Substitutions in a nanobody directed at a Sphaerisporangium protein

The target is a subtilisin inhibitor domain-containing protein from Sphaerisporangium.

Target sequence: MRKITKGVAFATTALFAMFIASAASAVPTVTARYAGSRVAAGGGPPTPEVRQSVSLEQYRILKRQCEYAETAGRRQECRAEVVRRYVIGEAATNLDCRTYSGVTVCGTLALSPRQQRCVDQSVAGGLTYRRAEVECYAFS

Starting nanobody, numbered sequentially along the chain: EVQLVESGGGQVETGGSLRLSCQASGSISSIVQLAWFRQRPGKEREFVATILVRSSSTTYGSSVKGRFTISRDNAKSTVYLQMNSLKPEDTAVYYCYAQLGDDFSWGQGTQVTVSS

Predicted starting complex, target first:
């Protein structure tokens, strides 16, 4: 049985993904209507309207794999990201789900620096990247 | 700790219509997504339709798109499935589903039978 540490966080994904806001910074008579960031202009935070449809099984895998994140904060962020990015519906054919050593994961994994070093060492030792990524994410 | 109760199932002829209801009770403020699934005889449950609570965005299974409509009445804590142009292959037990962040809830199911 692989160890699962409680808690979660992927602060990077939630923060980097999107806070796209703000109108142009010109000061016309209607400037108050567009208060927000000048760089990304325009939108508020990401909304669920562009969520990717995944099957119930894919959704459960996406949630469960969050338990491998190293800290309680990272695990919680991971679970929040799943809610924000996905909606339960028909299976996503473009979601990469794979199983190695009894562990099933889907999509891009956010590996910590330590987990990435595990991957690099495992690949140098002869494992494929796909297997190494999953095993190092779940067991290191 | 959300309870879901479906109603509105029954028997209808091919080409007919039915409206299913699912009333939610309990900790309903934690629901992020409501959905309908169905289980046809001898098959696994399959996705039918979903509605997101915050945005009211909807998505449909390919076999029902254009014929079925999911909607909500927030005041009644109820989600509906309007089923039009029914076909014999729509015969199934229909289940309401609620996603509550990390948790979930299923209703008991309601039978829909579409006769030739």
């Amino acid at each position: 049985m692989r160890k699962i540490t409680k808690g979660v966080a992927f602060a990077t994904t939630a923060l980097f993904a999107m806070f796209i806001a703000s109108a142009a910074s010109a000061v016309p008579t209607v400037t108050a209507r567009y208060a927000g960031s000048r760089v990304a202009a325009g939108g508020g935070p990401p909304t669920p309207e562009v969520r990717q449809s995944v099957s119930l099984e894919q959704y459960r895998i996406l949630k469960r794999q969050c338990e491998y994140a190293e800290t309680a904060g990272r695990r919680q962020e991971c679970r929040a990201e799943v809610v924000r990015r996905y909606v339960i519906g028909e299976a996503a054919t473009n979601l990469d789900c794979r199983t190695y050593s009894g562990v099933t994961v889907c999509g891009t994994l956010a590996l910590s620096p330590r987990q990435q070093r595990c991957v690099d060492q495992s690949v140098a030792g002869g494992l494929t990247y796909r297997r190494a990524e999953v095993e190092c994410y779940a067991f290191s | 700790e959300v309870q879901l109760v479906e109603s509105g199932g029954g028997q209808v002829e091919t080409g007919g219509s039915l409206r299913l209801s699912c009333q939610a009770s309990g900790s309903i403020s934690s629901i992020v997504q409501l959905a309908w699934f169905r289980q046809r005889p001898g098959k696994e449950r399959e996705f039918v339709a979903t509605i997101l609570v915050r945005s009211s965005s909807t998505t449909y299974g390919s076999s029902v798109k254009g014929r079925f409509t999911i909607s909500r009445d927030n005041a009644k804590s109820t989600v509906y499935l309007q089923m039009n142009s029914l076909k014999p292959e729509d015969t199934a037990v229909y289940y309401c589903y609620a996603q509550l962040g990390d948790d979930f809830s299923w209703g008991q199911g309601t039978q829909v039978t579409v006769s030739s």

All structures and binding effects described here are computed, and none has been tested by experiment.

Introduced together into the starting binder, T50->Y, S55->R and Q99->W are a severe setback for predicted binding. Originally, Q99 in CDR3 rests against target Y59 and I88, while in CDR2, T50 grazes target V87 and I88 and S55 grazes target E49. The larger side chains may crowd the interface, but the mutant cannot be placed reliably, so the cause is uncertain. The starting design remains the incumbent, the best so far.

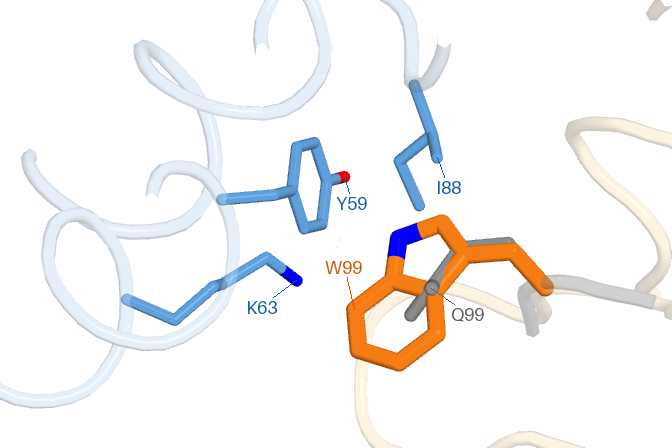
Q99->W, laid onto the earlier pose, beside target Y59, K63 and I88, with the old side chain gray, the new one orange and target residues blue. Throughout, dashed lines are the polar contacts of just the one model drawn; the text follows the consensus of the predictions, so the two can differ.

With V32->K, G101->P and F104->E, the binder may well bind the target more avidly. In CDR3, F104 has no stable contact, whereas E104 forms a salt bridge with target R60. P101 gives up glycine's backbone hydrogen bond to target K63 and only brushes K63 and V83; K32 in CDR1 also brushes V83. The charge pair is a plausible source of the gain, though proline may also stiffen the loop. All three substitutions pass into the new incumbent.

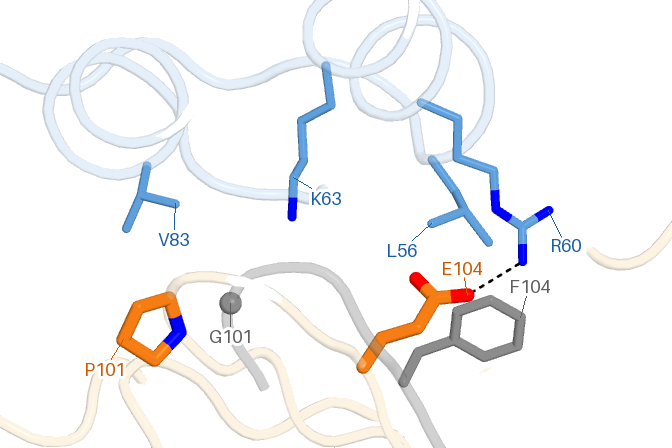
G101->P and F104->E with target L56, R60, K63 and V83.

The D103->E mutant shows essentially unchanged binding in the model. Neither acid at this CDR3 position holds a steady contact with the target, so the extra methylene appears to offer nothing. The incumbent keeps D103.

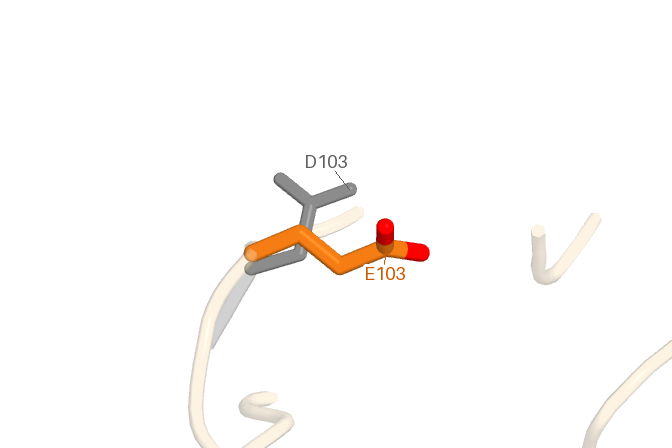
D103->E, with no target residue near enough to be drawn.

For the mutant combining R54->Q and Y97->I, the predicted affinity improves. Position 54 in CDR2 has no lasting contact before or after, and I97 in CDR3 loses the contacts that tyrosine makes with target L56 and I88. Elsewhere, Q33 in CDR1 gains hydrogen bonds to target Y59 and the Y86 backbone, and framework F47 meets target I88. In exchange, Q33 loses its packing against I88, and framework S62 a hydrogen bond to target E90. The benefit may therefore be indirect, arising from a slightly different seating. Both substitutions are carried forward.

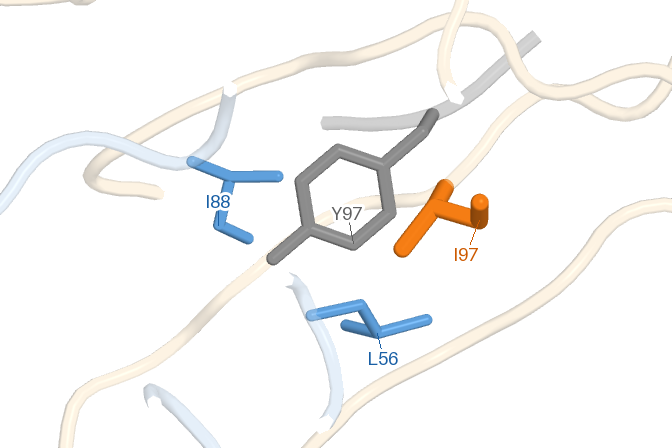
Y97->I with target L56 and I88.

Introduced into this incumbent, Q99->D is a predicted improvement for binding. Glutamine lies against target Y59 and I88 and hydrogen-bonds to target K63. Aspartate preserves that packing, adds a hydrogen bond to Y59 and engages K63 in a salt bridge, suggesting that a short acid suits this site. Binder I97 now reaches target L56, and Q33 and S62 recover their lost contacts, although P101 and D102 draw away from target V83 and R79. This mutant becomes the incumbent.

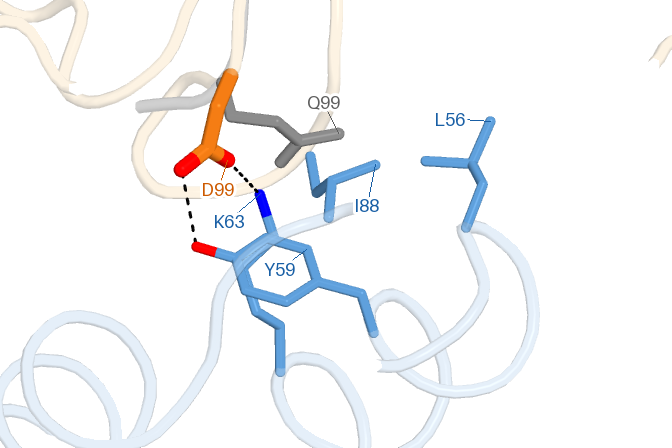
Q99->D with target L56, Y59, K63 and I88.

With Q33->I, L52->I and I97->Y, the binder is expected to bind less avidly. I33 lies against target Y59 and I88 but cannot make glutamine's hydrogen bonds to Y59 and the backbone of Y86 and I88. I52 in CDR2 retains leucine's contacts with target R51 and V87, and Y97 adds target I88 to its contact with L56. The lost hydrogen bonds are the likeliest cause, though the returning tyrosine may contribute. The mutant is set aside.

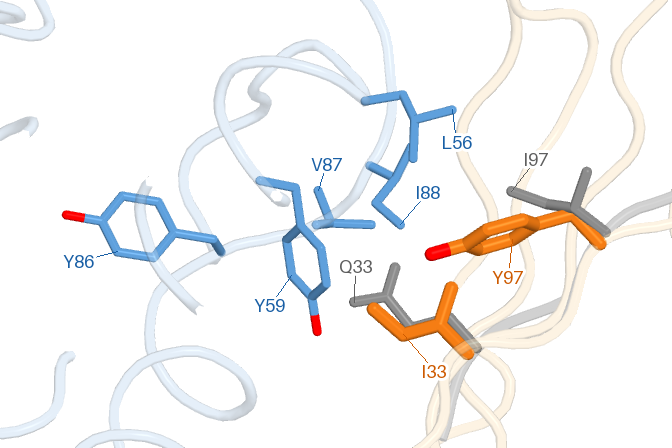
Q33->I and I97->Y with target L56, Y59, Y86, V87 and I88.

The S56->G, L100->M mutant shows about the same computed binding as the incumbent. Binder position 56 in CDR2 stays clear of the target, and position 100 in CDR3 bonds to target K63 through its backbone, which methionine does equally well. Neighboring contacts rearrange, including a new salt bridge from binder D103 to target R64, without evident benefit. Neither substitution is retained.

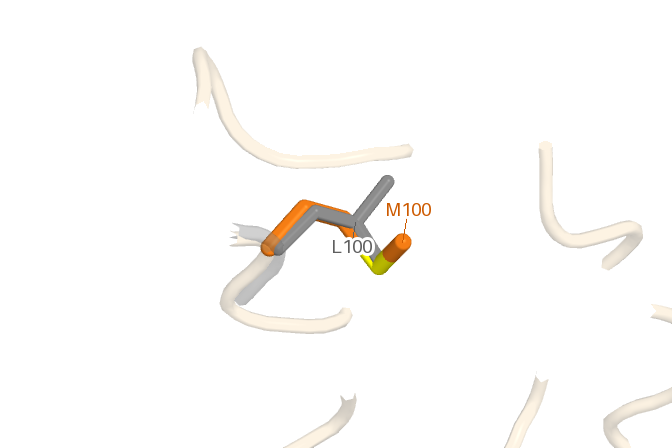
L100->M, with no target residue within drawing range.

For the D99->N mutant, the modeled affinity declines. Asparagine still lies against target Y59 and I88 and hydrogen-bonds to Y59 and K63, but the salt bridge is gone. Binder Q33 also loses its bonds to target Y59 and Y86, and F47 its contact with I88. Because the two side chains are nearly the same shape, the comparison points to the value of negative charge here. D99 stays.

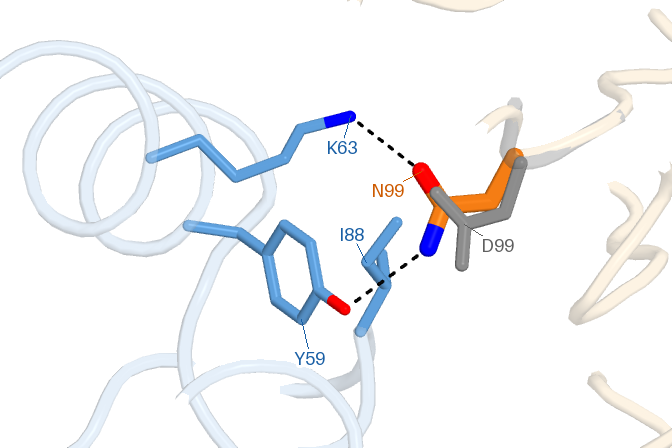
D99->N, with the old binder laid onto the new pose, beside target Y59, K63 and I88.

Introduced as a pair, I97->S and E104->K are a major setback for predicted binding. Serine gives up the hydrophobic contact with target L56, and lysine forfeits the salt bridge with target R60, which it would be expected to repel. Neither new residue finds a steady partner, and the binder shifts on the target. Either loss could be responsible, and the incumbent stands.

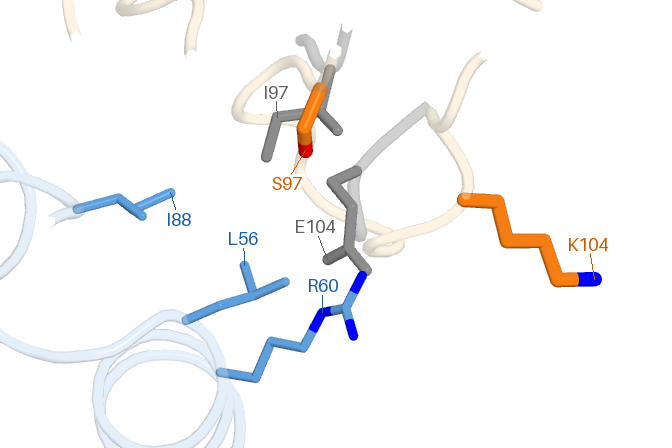
I97->S and E104->K with target L56, R60 and I88.

With Q54->S, the binder may well bind the target much as before. Serine hydrogen-bonds to target R51, where glutamine has no stable contact. A bond to a flexible loop arginine may gain little over hydrogen bonding with water. Q54 is kept.

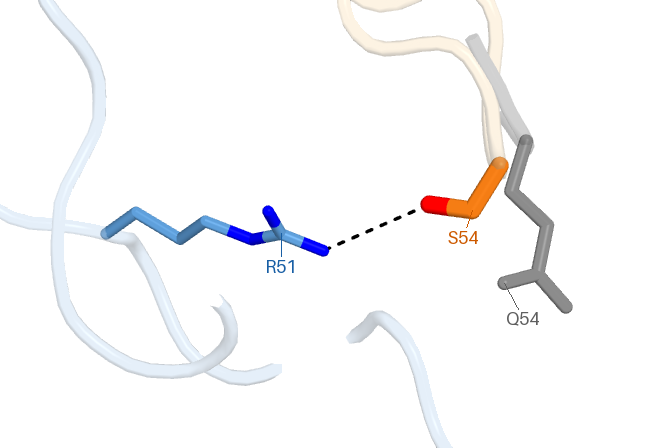
Q54->S beside target R51.

The Q33->E, D99->S mutant shows far poorer predicted binding. E33 keeps its contacts with target V87 and I88, including the backbone hydrogen bond, but loses the bonds to target Y59 and Y86. Unlike an amide, a carboxylate has no hydrogen to donate. S99 still bonds to Y59 but loses its packing and the salt bridge with target K63. Binder T50 and I97 lose contacts too, so the disruption seems to spread across the interface. Both substitutions are discarded.

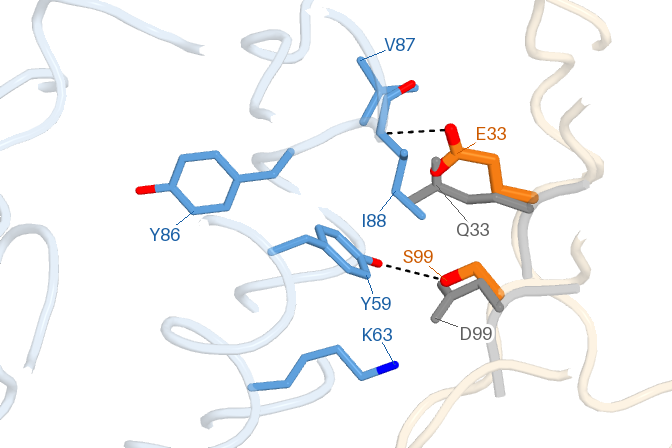
Q33->E and D99->S with target Y59, K63, Y86, V87 and I88.

For the D102->N mutant, the computed affinity holds steady. Asparagine removes a negative charge that CDR3 places near target E67 and forms a hydrogen bond to target R79. Both changes look favorable, so the contacts alone do not explain the neutral result. The incumbent retains D102.

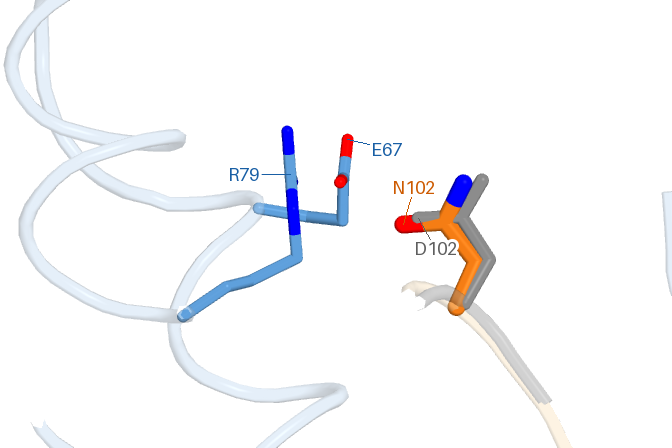
D102->N, with the old binder laid onto the new pose, beside target E67 and R79.

Introduced into the incumbent, Q33->L and E104->F are a large setback for modeled binding. L33 touches only target I88, with none of glutamine's hydrogen bonds. F104 spreads across target L56, Y59, R60 and I88 but sacrifices the salt bridge with R60. Added nonpolar contact apparently cannot make up for the combined polar losses, and neither substitution is kept.

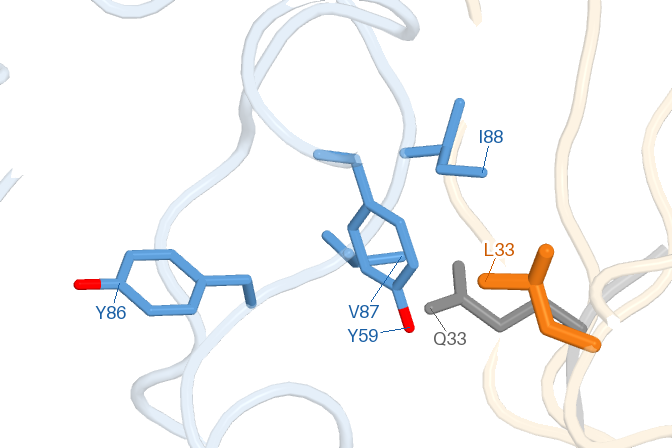
Q33->L with target Y59, Y86, V87 and I88.

With L52->V and L100->M, the binder is predicted to bind about as avidly as before. The shorter V52 still meets target R51 but no longer reaches V87, and M100 preserves the backbone bond to target K63. The contact between binder L52 and target V87 thus seems dispensable. The incumbent is unchanged.

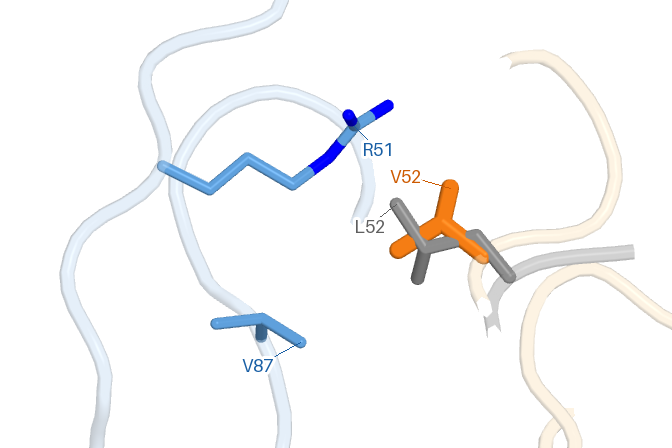
L52->V with target R51 and V87.

The Q33->P, D103->E, E104->D mutant shows much poorer binding in the prediction. It yields no trustworthy complex, so its contacts are unknown. Proline cannot supply Q33's side-chain hydrogen bonds and may distort the backbone, while the shorter D104 may struggle to reach target R60. D103->E, neutral in an earlier background, is the least likely cause. None is carried forward.

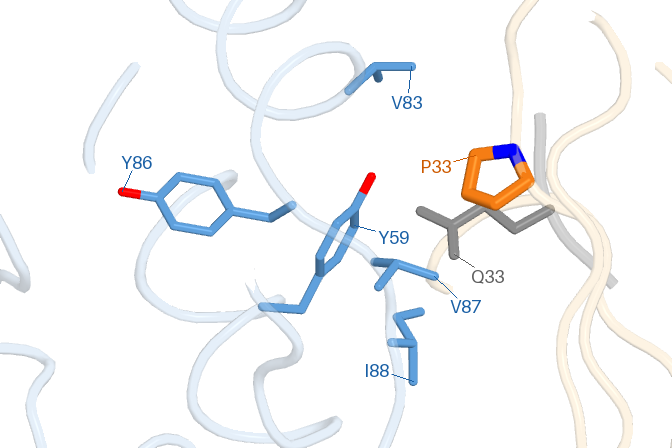
Q33->P with target Y59, V83, Y86, V87 and I88.

For the L100->E, D102->Y mutant, the expected affinity is about the same. E100 maintains the backbone bond to target K63 without adding a salt bridge. Y102 removes the like charge near target E67, and both leans on and hydrogen-bonds to target R79. As with asparagine, engaging R79 brings no clear advantage, and the incumbent remains.

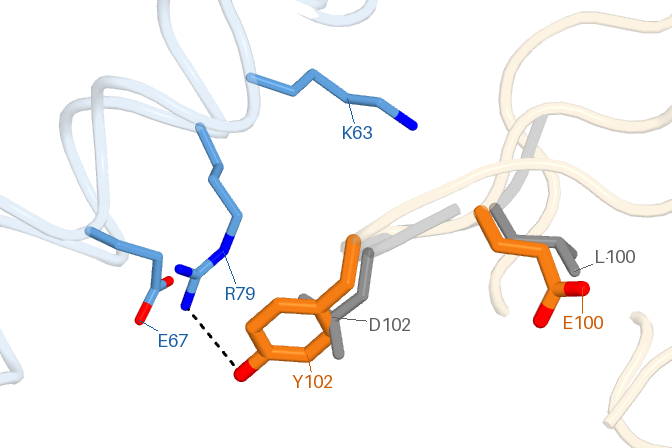
L100->E and D102->Y with target K63, E67 and R79.

The best design overall carries V32->K, R54->Q, Y97->I, Q99->D, G101->P and F104->E. It is predicted to bind far better than the starting nanobody, and its interface is modeled with confidence.

Final sequence: EVQLVESGGGQVETGGSLRLSCQASGSISSIKQLAWFRQRPGKEREFVATILVQSSSTTYGSSVKGRFTISRDNAKSTVYLQMNSLKPEDTAVYYCIADLPDDESWGQGTQVTVSS

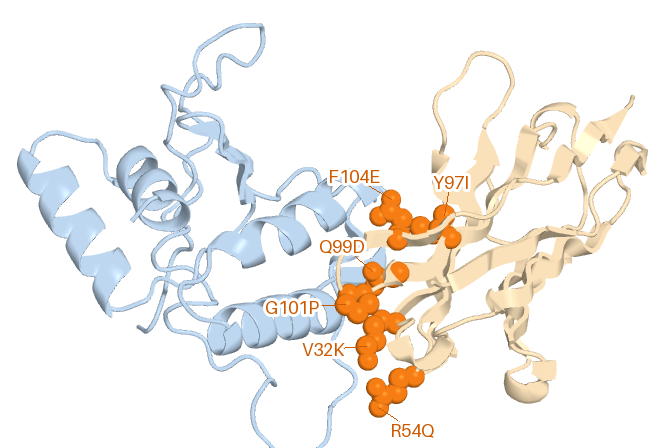
The final complex, with the target pale blue, the binder pale orange and side chains that differ from the start shown as orange spheres.

The predictions favor a binder that pairs acids with the target's helical R60 and K63 and hydrogen-bonds to the strand at Y86 to I88. The firmest evidence is for aspartate at binder position 99, which outperforms both glutamine and asparagine as a single substitution. Glutamate at 104, facing R60, and glutamine at 33, linking Y59 to the strand backbone, also appear important, although neither is ever changed alone. Around them, the binder's I97, F37, F47 and W106 cover the hydrophobic patch formed by target L56 and I88.

Binder positions 52, 54, 56, 100, 102 and 103 tolerate the neutral substitutions described, and extra contacts with target R51, R64 or R79 bring no clear predicted gain. The models argue against removing the charge at 99, replacing Q33 with a nonpolar or acidic residue, or giving up E104. They also counsel caution with serine at 97 and with enlarging positions 50, 55 and 99 at once.